# Mutating a minibinder against a Leptospira sugar O-methyltransferase domain

The target is a sugar O-methyltransferase domain protein from Leptospira, possibly one domain of a longer chain.

Target sequence: MLKGYTKRGEIKKILEIGGGNGNLSSILYNSLFPIQCILVDLPEMIPICAAYLSKIFPKAKIVLPNEVNKTLPKDYDFLFLTTTGIDLLPKNYVDLSVNCHSFQEMKPKQISIYFDLIQNVTKENGYFFTSNRIEKIPMGRDPYTKIQNELPNRFFEFPWKKSNQILINEISRFSRLVQLDAIGLRLERICK

Its site combines a helical surface running from N23 to L32, a hydrophobic strand surface including L96, F129, I168 and L187, and loops carrying R8, H101 and F174 to L177.

The starting binder had 63 residues in three helices, with helix 2 making most of the contacts.

Starting sequence: RRRDFNLRNFFKFLKDLKRSTEDDEELFIDAYLFYRLYSFLFPDDRDFPDDDEFRRFLDYLFR

Modelled complex:
């Protein structure tokens, strides 16, 4: 087993791209407390996630995108940003960046923007953890915006940064799930 | 500031999340992804369950 110098308490700030309904964020916050979480998501998803986290953690300080001006707040448990706010994130700011189940739904250009963001914002020797389906055609839009020619996102074709150290790179299947989907699971140490 | 992992407390926390979520499949996967991440980052946590024990708890919770 690869042994890093990571000890409990060394993960204090986490970036999550595509926090969704807040389940993974809530598990991370509960299990690694005290930590600060930055969540980047679509404007329509943020109210759902924030309401969920407020209910689970009524004492947590949650900062919404409309409360963020030109400088990042320093005092928060959960900080929500949209794509327009990601430029506020400094280099070498977080210990761990996470993306699960959301790159698979994005267009390639957006995936590349987030890979660059993760590479810059995650500290040297910090971690990038991601899990997405090996192959996924992005989830459809409402019937009025349906895109018929979308190509599948393929986990192995993501814009992985070659400088990083691969610590986990596996394919898992969840045989107890209703549908058997091949899921890529990858952990990298950020090397700059 | 280390925090020892307690499986019974974690299981209770997941049970509470399950009552609050619409998507059991995503919660199941998120819990397992957390397990993989935690077990790798904190290998010295002697109270952390092995893979078979953790999978049995998840299978039971999401049966």
């Amino acid at each position: 087993m690869l042994k890093g110098y990571t000890k409990r308490g060394e993960i204090k700030k986490i970036l999550e791209i595509g926090g969704g309904n807040g389940n993974l964020s809530s598990i991370l916050y509960n299990s690694l407390f005290p930590i600060q979480c930055i969540l980047v998501d679509l404007p329509e998803m943020i109210p759902i996630c924030a309401a969920y986290l407020s209910k689970i953690f009524p004492k947590a300080k949650i900062v919404l995108p409309n409360e963020v001006n030109k400088t990042l707040p320093k005092d928060y448990d959960f900080l929500f940003l949209t794509t327009t706010g990601i430029d506020l994130l400094p280099k070498n700011y977080v210990d761990l960046s996470v993306n699960c189940h959301s790159f698979q739904e994005m267009k390639p250009k957006q995936i590349s923007i987030y890979f660059d963001l993760i590479q810059n914002v995650t500290k040297e020797n910090g971690y990038f953890f991601t899990s997405n389906r090996i192959e996924k055609i992005p989830m459809g839009r409402d019937p009025y915006t349906k895109i018929q020619n979308e190509l599948p996102n393929r986990f192995f074709e993501f814009p992985w940064k070659k400088s990083n150290q691969i610590l986990i790179n596996e394919i898992s299947r969840f045989s107890r799930l209703v549908q058997l989907d091949a899921i890529g699971l990858r952990l990298e140490r950020i090397c700059k | 500031r280390r925090r020892d992992f307690n499986l019974r407390n974690f299981f209770k926390f997941l049970k509470d999340l399950k009552r609050s979520t619409e998507d059991d499949e995503e919660l199941f996967i998120d819990a397992y992804l957390f397990y993989r991440l935690y077990s790798f980052l904190f290998p010295d946590d002697r109270d952390f369950p092995d893979d078979d024990e953790f999978r049995r708890f998840l299978d039971y919770l999401f049966r």

All structures and outcomes here were computed, so statements about binding are predictions from a modelled interface, not measurements. Every mutation was in the binder, and each mutant was built from and compared with the baseline, the best design up to that point.

## 1. R36N + L37K

In helix 2, R36 formed a salt bridge with target E170 and lay against L185, while L37 rested on target L96 and F129. The mutant ranked far worse and could not be placed reliably on the target. Losing the ion pair and putting a charge against hydrophobic strands are both plausible causes.

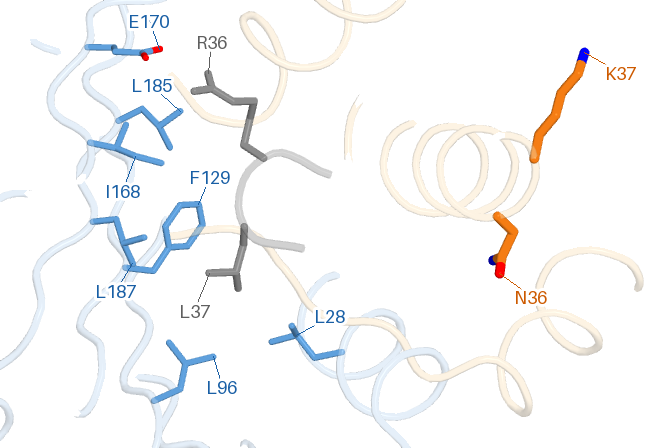
R36N + L37K overlaid on the baseline's pose near target L96, F129 and E170, with old side chains gray, new ones orange and target residues blue. Throughout, dashed lines are the polar contacts of just the one model drawn; the text follows the consensus of the predictions, so the two can differ.

## 2. D4T + I29E

Loop residue D4 paired with target R8, and I29 in helix 2 touched target H101, F174 and L177. Predicted affinity rose, and this became the baseline. T4 only grazed R8, but E29 kept the H101 and F174 contacts and hydrogen-bonded to target S175. Binder E25 also gained a salt bridge with target R176. A hydrogen-bond acceptor probably suits this loop, although the two mutations were not separated.

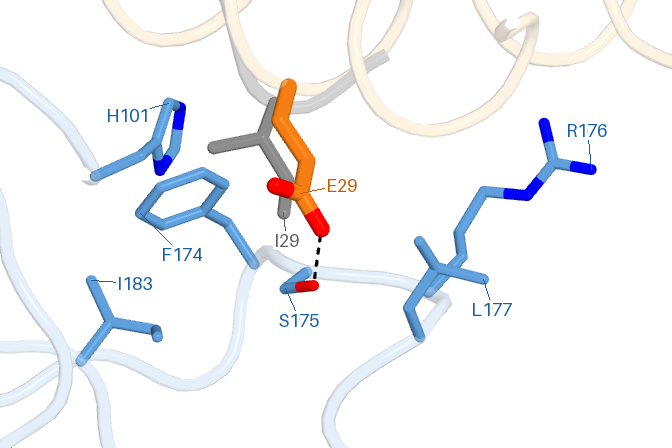
I29E beside target H101, F174, S175 and R176.

## 3. F13H + L17M

In helix 1, F13 covered target S26, I27, N30, I56 and F57, and L17 met S26 and I56. The ranking hardly moved, so the baseline stayed. H13 hydrogen-bonded to target S26 but gave up I27 and I56, while M17 reached N23, S26 and I27. Polar gains may have balanced hydrophobic losses.

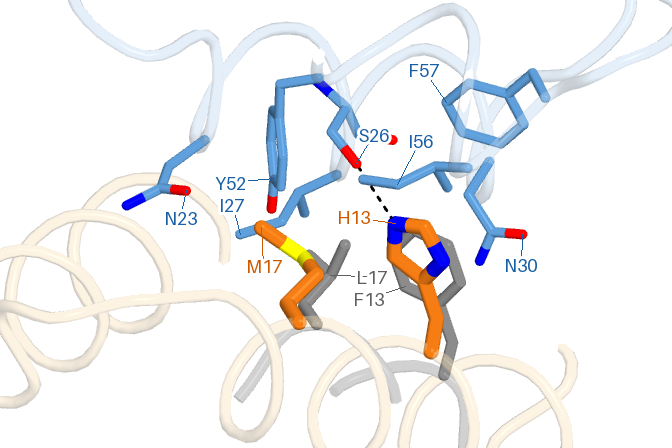
F13H + L17M near target S26, I27, N30 and I56.

## 4. S20L + E26L

S20, ending helix 1, brushed target Y52, K55 and I56; E26 in helix 2 hydrogen-bonded to target N21 and touched H101. Predicted binding was essentially unchanged. L20 settled against Y52 and K55, and L26 kept H101 without the hydrogen bond, so the effects may have cancelled.

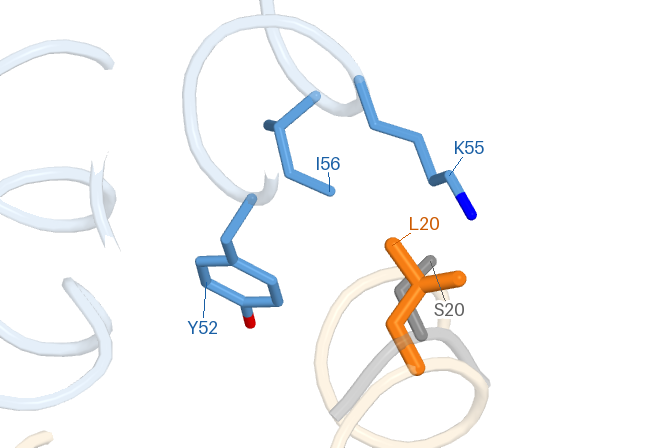
S20L beside target Y52, K55 and I56.

## 5. T21V + Y38Q + D44T

Loop residue T21 hydrogen-bonded to target N23, Y38 in helix 2 lay on target L32, and D44 had no consistent partner. The modelled interaction got much weaker. V21 touched target Y52, Q38 merely skimmed R8, and T44 stayed unengaged. Uncovering L32 is a likelier cause than losing the N23 bond, which had also vanished in the two preceding mutants without a net cost.

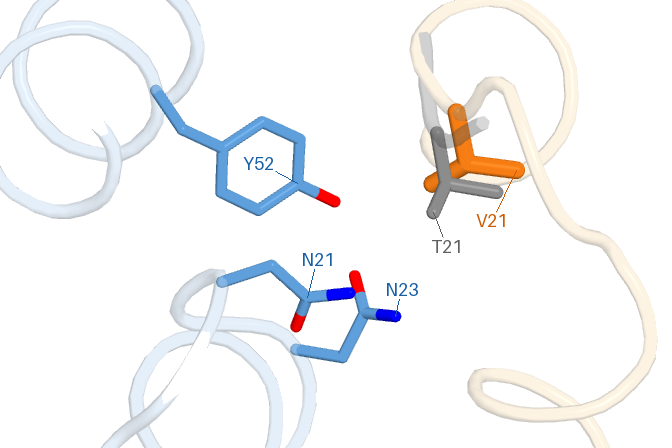
T21V near target N21, N23 and Y52.

## 6. E29R + F62Y

E29 contacted target H101, F174 and S175, and the backbone of F62 in helix 3 hydrogen-bonded to target R176. Predicted affinity fell. R29 bonded to H101 but abandoned F174 and S175, and Y62 lay against target L177. A positive side chain may fit poorly beside the loop carrying R176, though F62Y could share the blame.

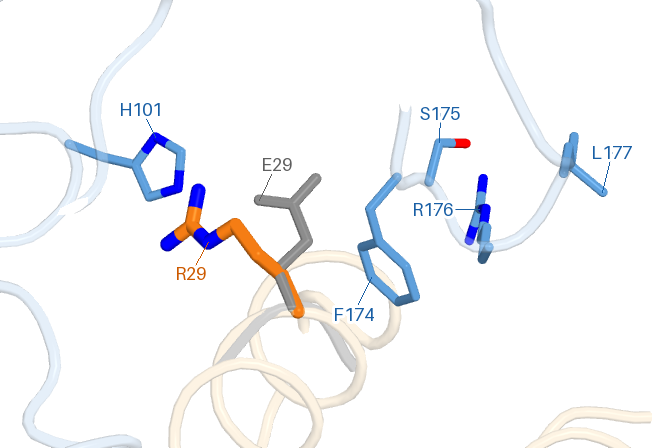
E29R near target H101, F174, S175 and R176.

## 7. S20P + F40Q

S20 made only glancing contacts, whereas F40 in helix 2 sat on target L167, I168 and L187. This mutant ranked worse. P20 had no lasting partner, and Q40 retained I168 and L187 while exchanging L167 for target K3. Proline could disturb the end of helix 1, and an amide is probably a poor cover for aliphatic side chains.

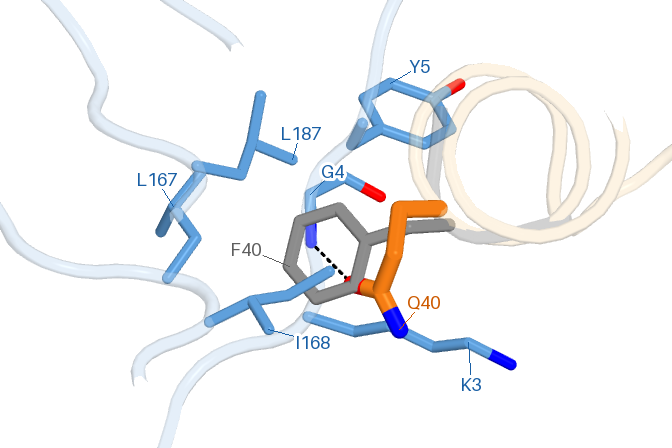
F40Q among target K3, L167, I168 and L187.

## 8. F5Q + F10L + F42Y

Loop residue F5 grazed target R8, F10 in helix 1 rested on target I27, and F42, just beyond helix 2, touched target T6, K7, R8 and L32. Predicted binding was weaker. Q5 drifted free, L10 scarcely reached I27 and S31, and Y42 kept only T6 and L32. Contact thinned at each position, leaving no single culprit.

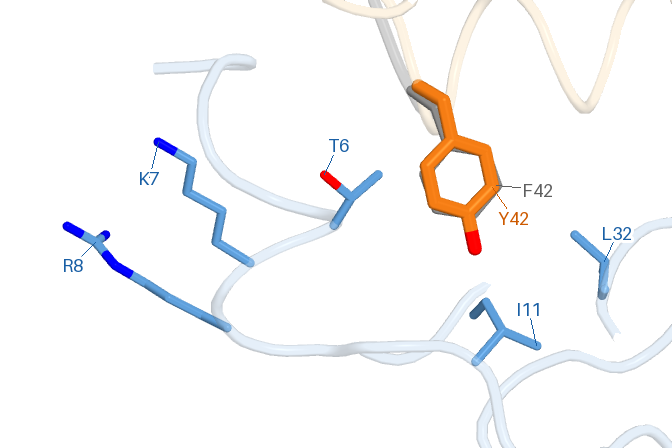
F42Y beside target T6, K7, R8 and L32.

## 9. F10I + F13H + P43V

F10 and F13 shared target I27, with F13 extending to I56, and loop residue P43 touched target Y5. The modelled interaction weakened. I10 moved to target S31, H13 again bonded to S26 and lost I56, and V43 shifted to target K3 and G4. Since F13H had been tolerated alongside L17M, suspicion falls more on F10I or P43V.

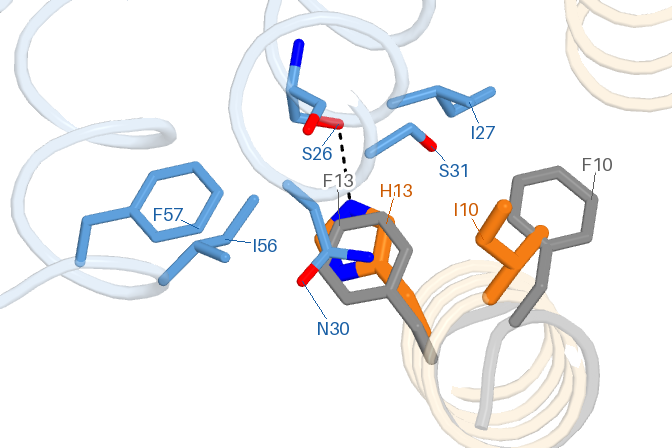
F10I + F13H near target S26, I27, S31 and I56.

## 10. R36I + L37E

R36 held the salt bridge to target E170, and L37 covered target L96 and F129. Predicted affinity fell sharply, and no dependable bound arrangement emerged. As in mutant 1, the arginine was gone and position 37 was charged. Either sign of charge may be costly against these strands, but the loss of R36 could also explain both results.

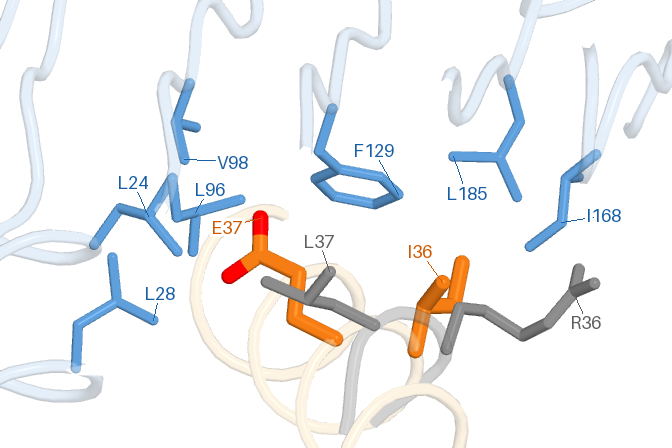
R36I + L37E overlaid on the baseline's pose near target L96, F129 and L185.

## 11. F28M + F40L

In helix 2, F28 leaned on target R176, and F40 on target L167, I168 and L187. The mutant ranked about level with the baseline and was not kept. M28 added target F174, L40 held I168 and L187, and binder E25 lost its salt bridge. Both replacements remained hydrophobic, which may explain the tolerance.

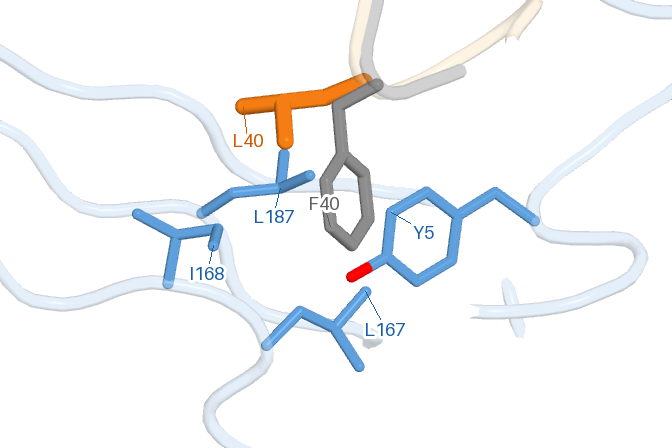
F40L beside target L167, I168 and L187.

## 12. E25S + F34A

Also in helix 2, E25 paired with target R176 and touched L177, while F34 lay over target I27 and S31. Predicted affinity held steady. S25 lost its partners and A34 hardly reached target L24 and I27. Binder Y38, however, gained contact with target L28 and a hydrogen bond to the I27 backbone, perhaps compensating for the missing ring.

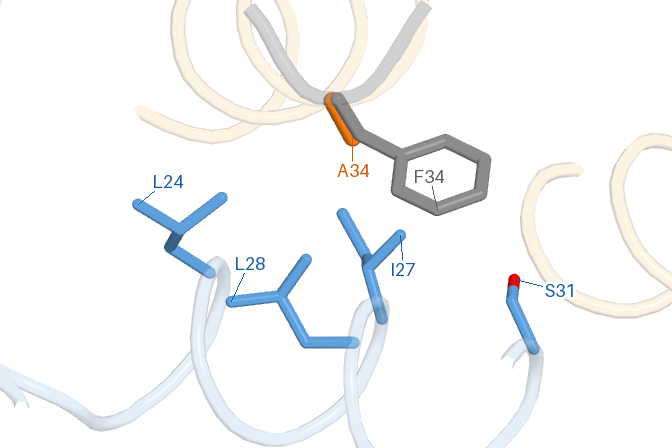
F34A facing target L24, I27, L28 and S31.

## 13. F10K + E29Q + Y32F

F10 touched target I27, E29 hydrogen-bonded to target S175, and Y32 in helix 2 lay against target F174. Predicted binding was far weaker. K10 sat close to the like-charged target R8, Q29 lost S175, and F32 kept F174. The salt bridge from binder E25 disappeared too. Repulsion at position 10 and lost acidity at 29 could both have contributed.

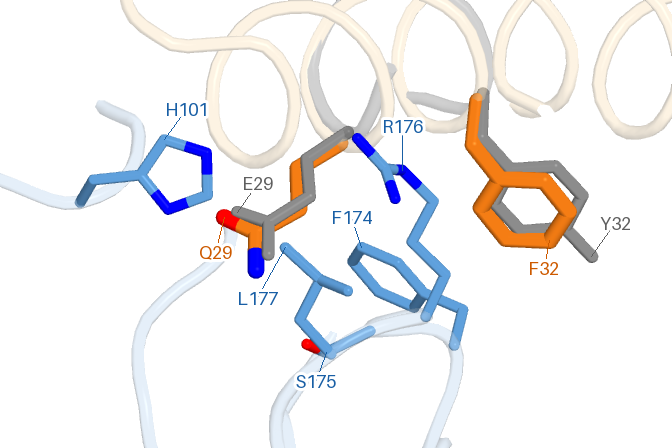
E29Q + Y32F near target H101, F174 and S175.

## 14. S20E + L41I

S20 sat at the fringe of target Y52, K55 and I56, and L41, ending helix 2, touched target Y127. The modelled interaction was about the same, and neither mutation was retained. E20 formed a salt bridge with K55 and touched I56; I41 kept Y127 and added target T6. The contacts do not explain why these additions brought no gain.

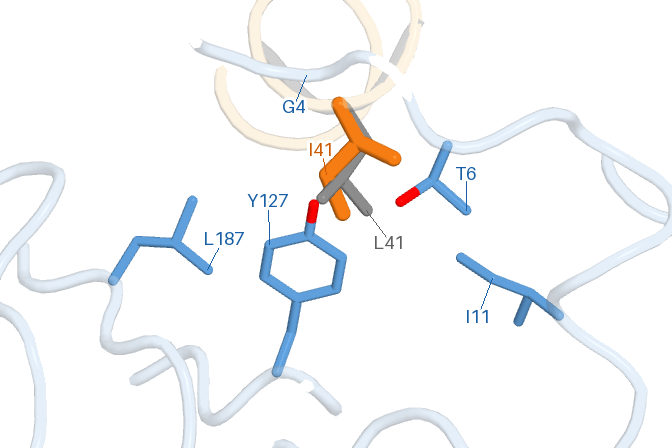
L41I near target T6, I11 and Y127.

## 15. R3D + D30Y + D47N

Loop residue R3 skimmed target R8 and F33, D30 in helix 2 hydrogen-bonded to target H101 and the L24 backbone, and D47 had no regular partner. The ranking stayed much as it was. D3 and N47 contributed little contact, while Y30 spread across target N23, L24, C100 and H101. Its ring may have made up for the lost hydrogen bonds.

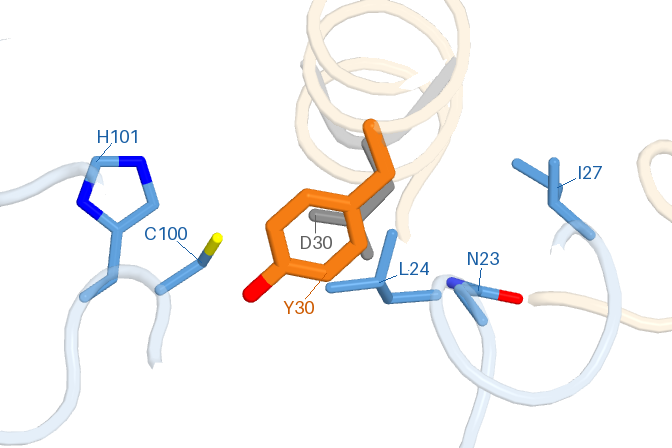
D30Y among target N23, L24, C100 and H101.

## 16. L17F + F40H

L17 met target S26 and I56, and F40 covered target L167, I168 and L187. Predicted affinity dropped. F17 added target N23 and Y52, while H40 kept I168 and L187. As with glutamine, a polar group at 40 may have suited that patch poorly, although the bulkier F17 could also have displaced helix 1.

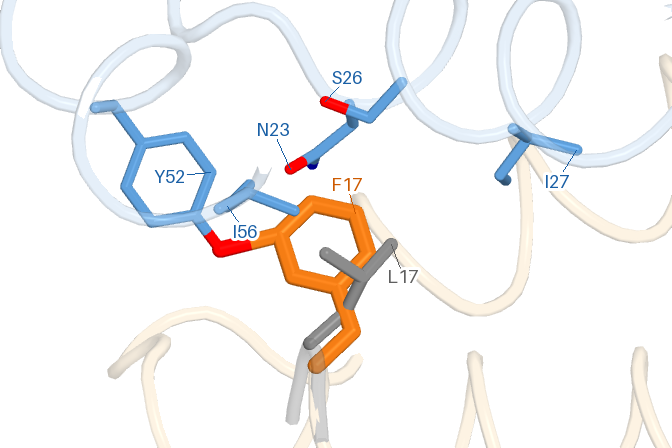
L17F near target N23, S26, Y52 and I56.

## 17. F40L + F57K

F40 again started on target L167, I168 and L187, whereas binder F57, in helix 3, made no persistent target contact. The mutant ranked better and became the baseline. L40 held I168 and L187, K57 stayed off the interface, and binder T21, D30 and L33 gained target Y52, N23 and L185, respectively. F40L had been neutral alongside F28M, so either F57K helped indirectly or F28M had masked a benefit.

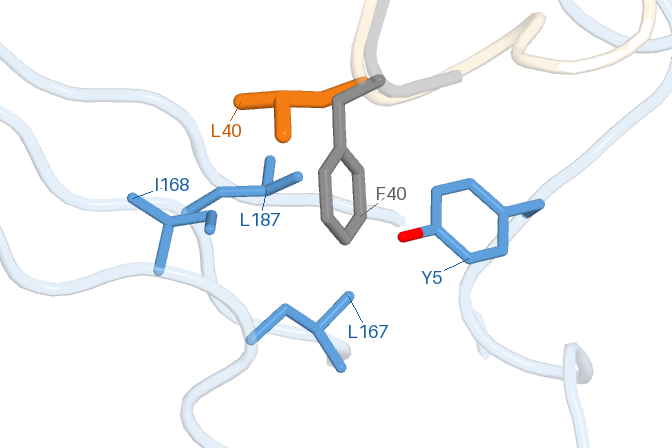
F40L against target I168 and L187, with Y5 and L167 nearby.

## 18. R2S + S20E + F48L

Loop residues R2 and F48 had no stable target partners, and S20 only brushed target Y52, K55 and I56. Predicted binding was stronger, and these mutations were carried forward. E20 again paired with K55 and touched I56, while S2 and L48 remained unengaged. The salt bridge is the visible gain, but S20E had been neutral alongside L41I, so it cannot take sole credit.

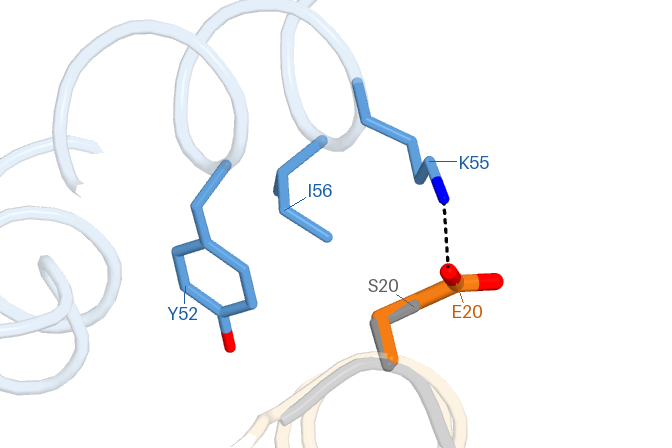
S20E beside target Y52, K55 and I56.

## The resulting design and what this target wants

Mutant 18 was the best overall. Carrying R2S + D4T + S20E + I29E + F40L + F48L + F57K, it ranked far better than the start and had a confidently predicted interface.

Final sequence: RSRTFNLRNFFKFLKDLKRETEDDEELFEDAYLFYRLYSLLFPDDRDLPDDDEFRRKLDYLFR

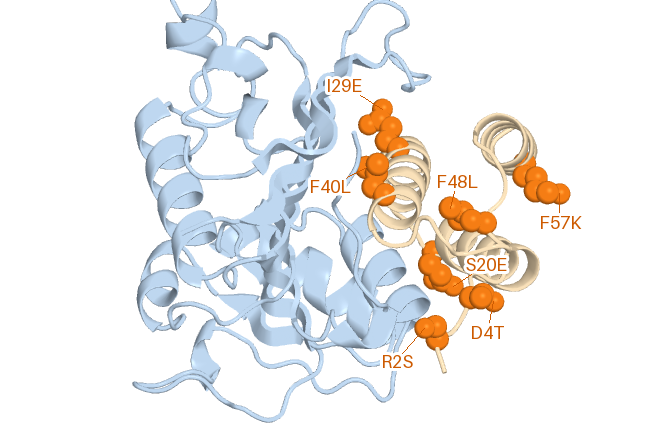
The final complex, with the target pale blue, the binder pale orange and side chains that differ from the start as orange spheres.

Mutations always came in groups, so preferences at single positions are inferences. The predictions favor a helix 2 that lays hydrophobic side chains on the target's strands: binder L33 and L37 around target F129, and leucine or phenylalanine at 40 against target I168 and L187. They also favor keeping binder R36 paired with target E170. Around the target's helical surface, they support retaining binder F10 on I27, and Y38 and F42 near L32 and R8. At the edges, they favor glutamate at binder position 29 for target S175, and possibly at 20 for target K55.

Binder positions 13, 25, 26, 28, 30 and 34 looked more forgiving in the combinations tried. The changes to avoid, on these predictions, are replacing R36 while charging position 37, polar residues at 40, glutamine at 38, arginine or glutamine at 29, proline at 20, and lysine at 10 beside target R8.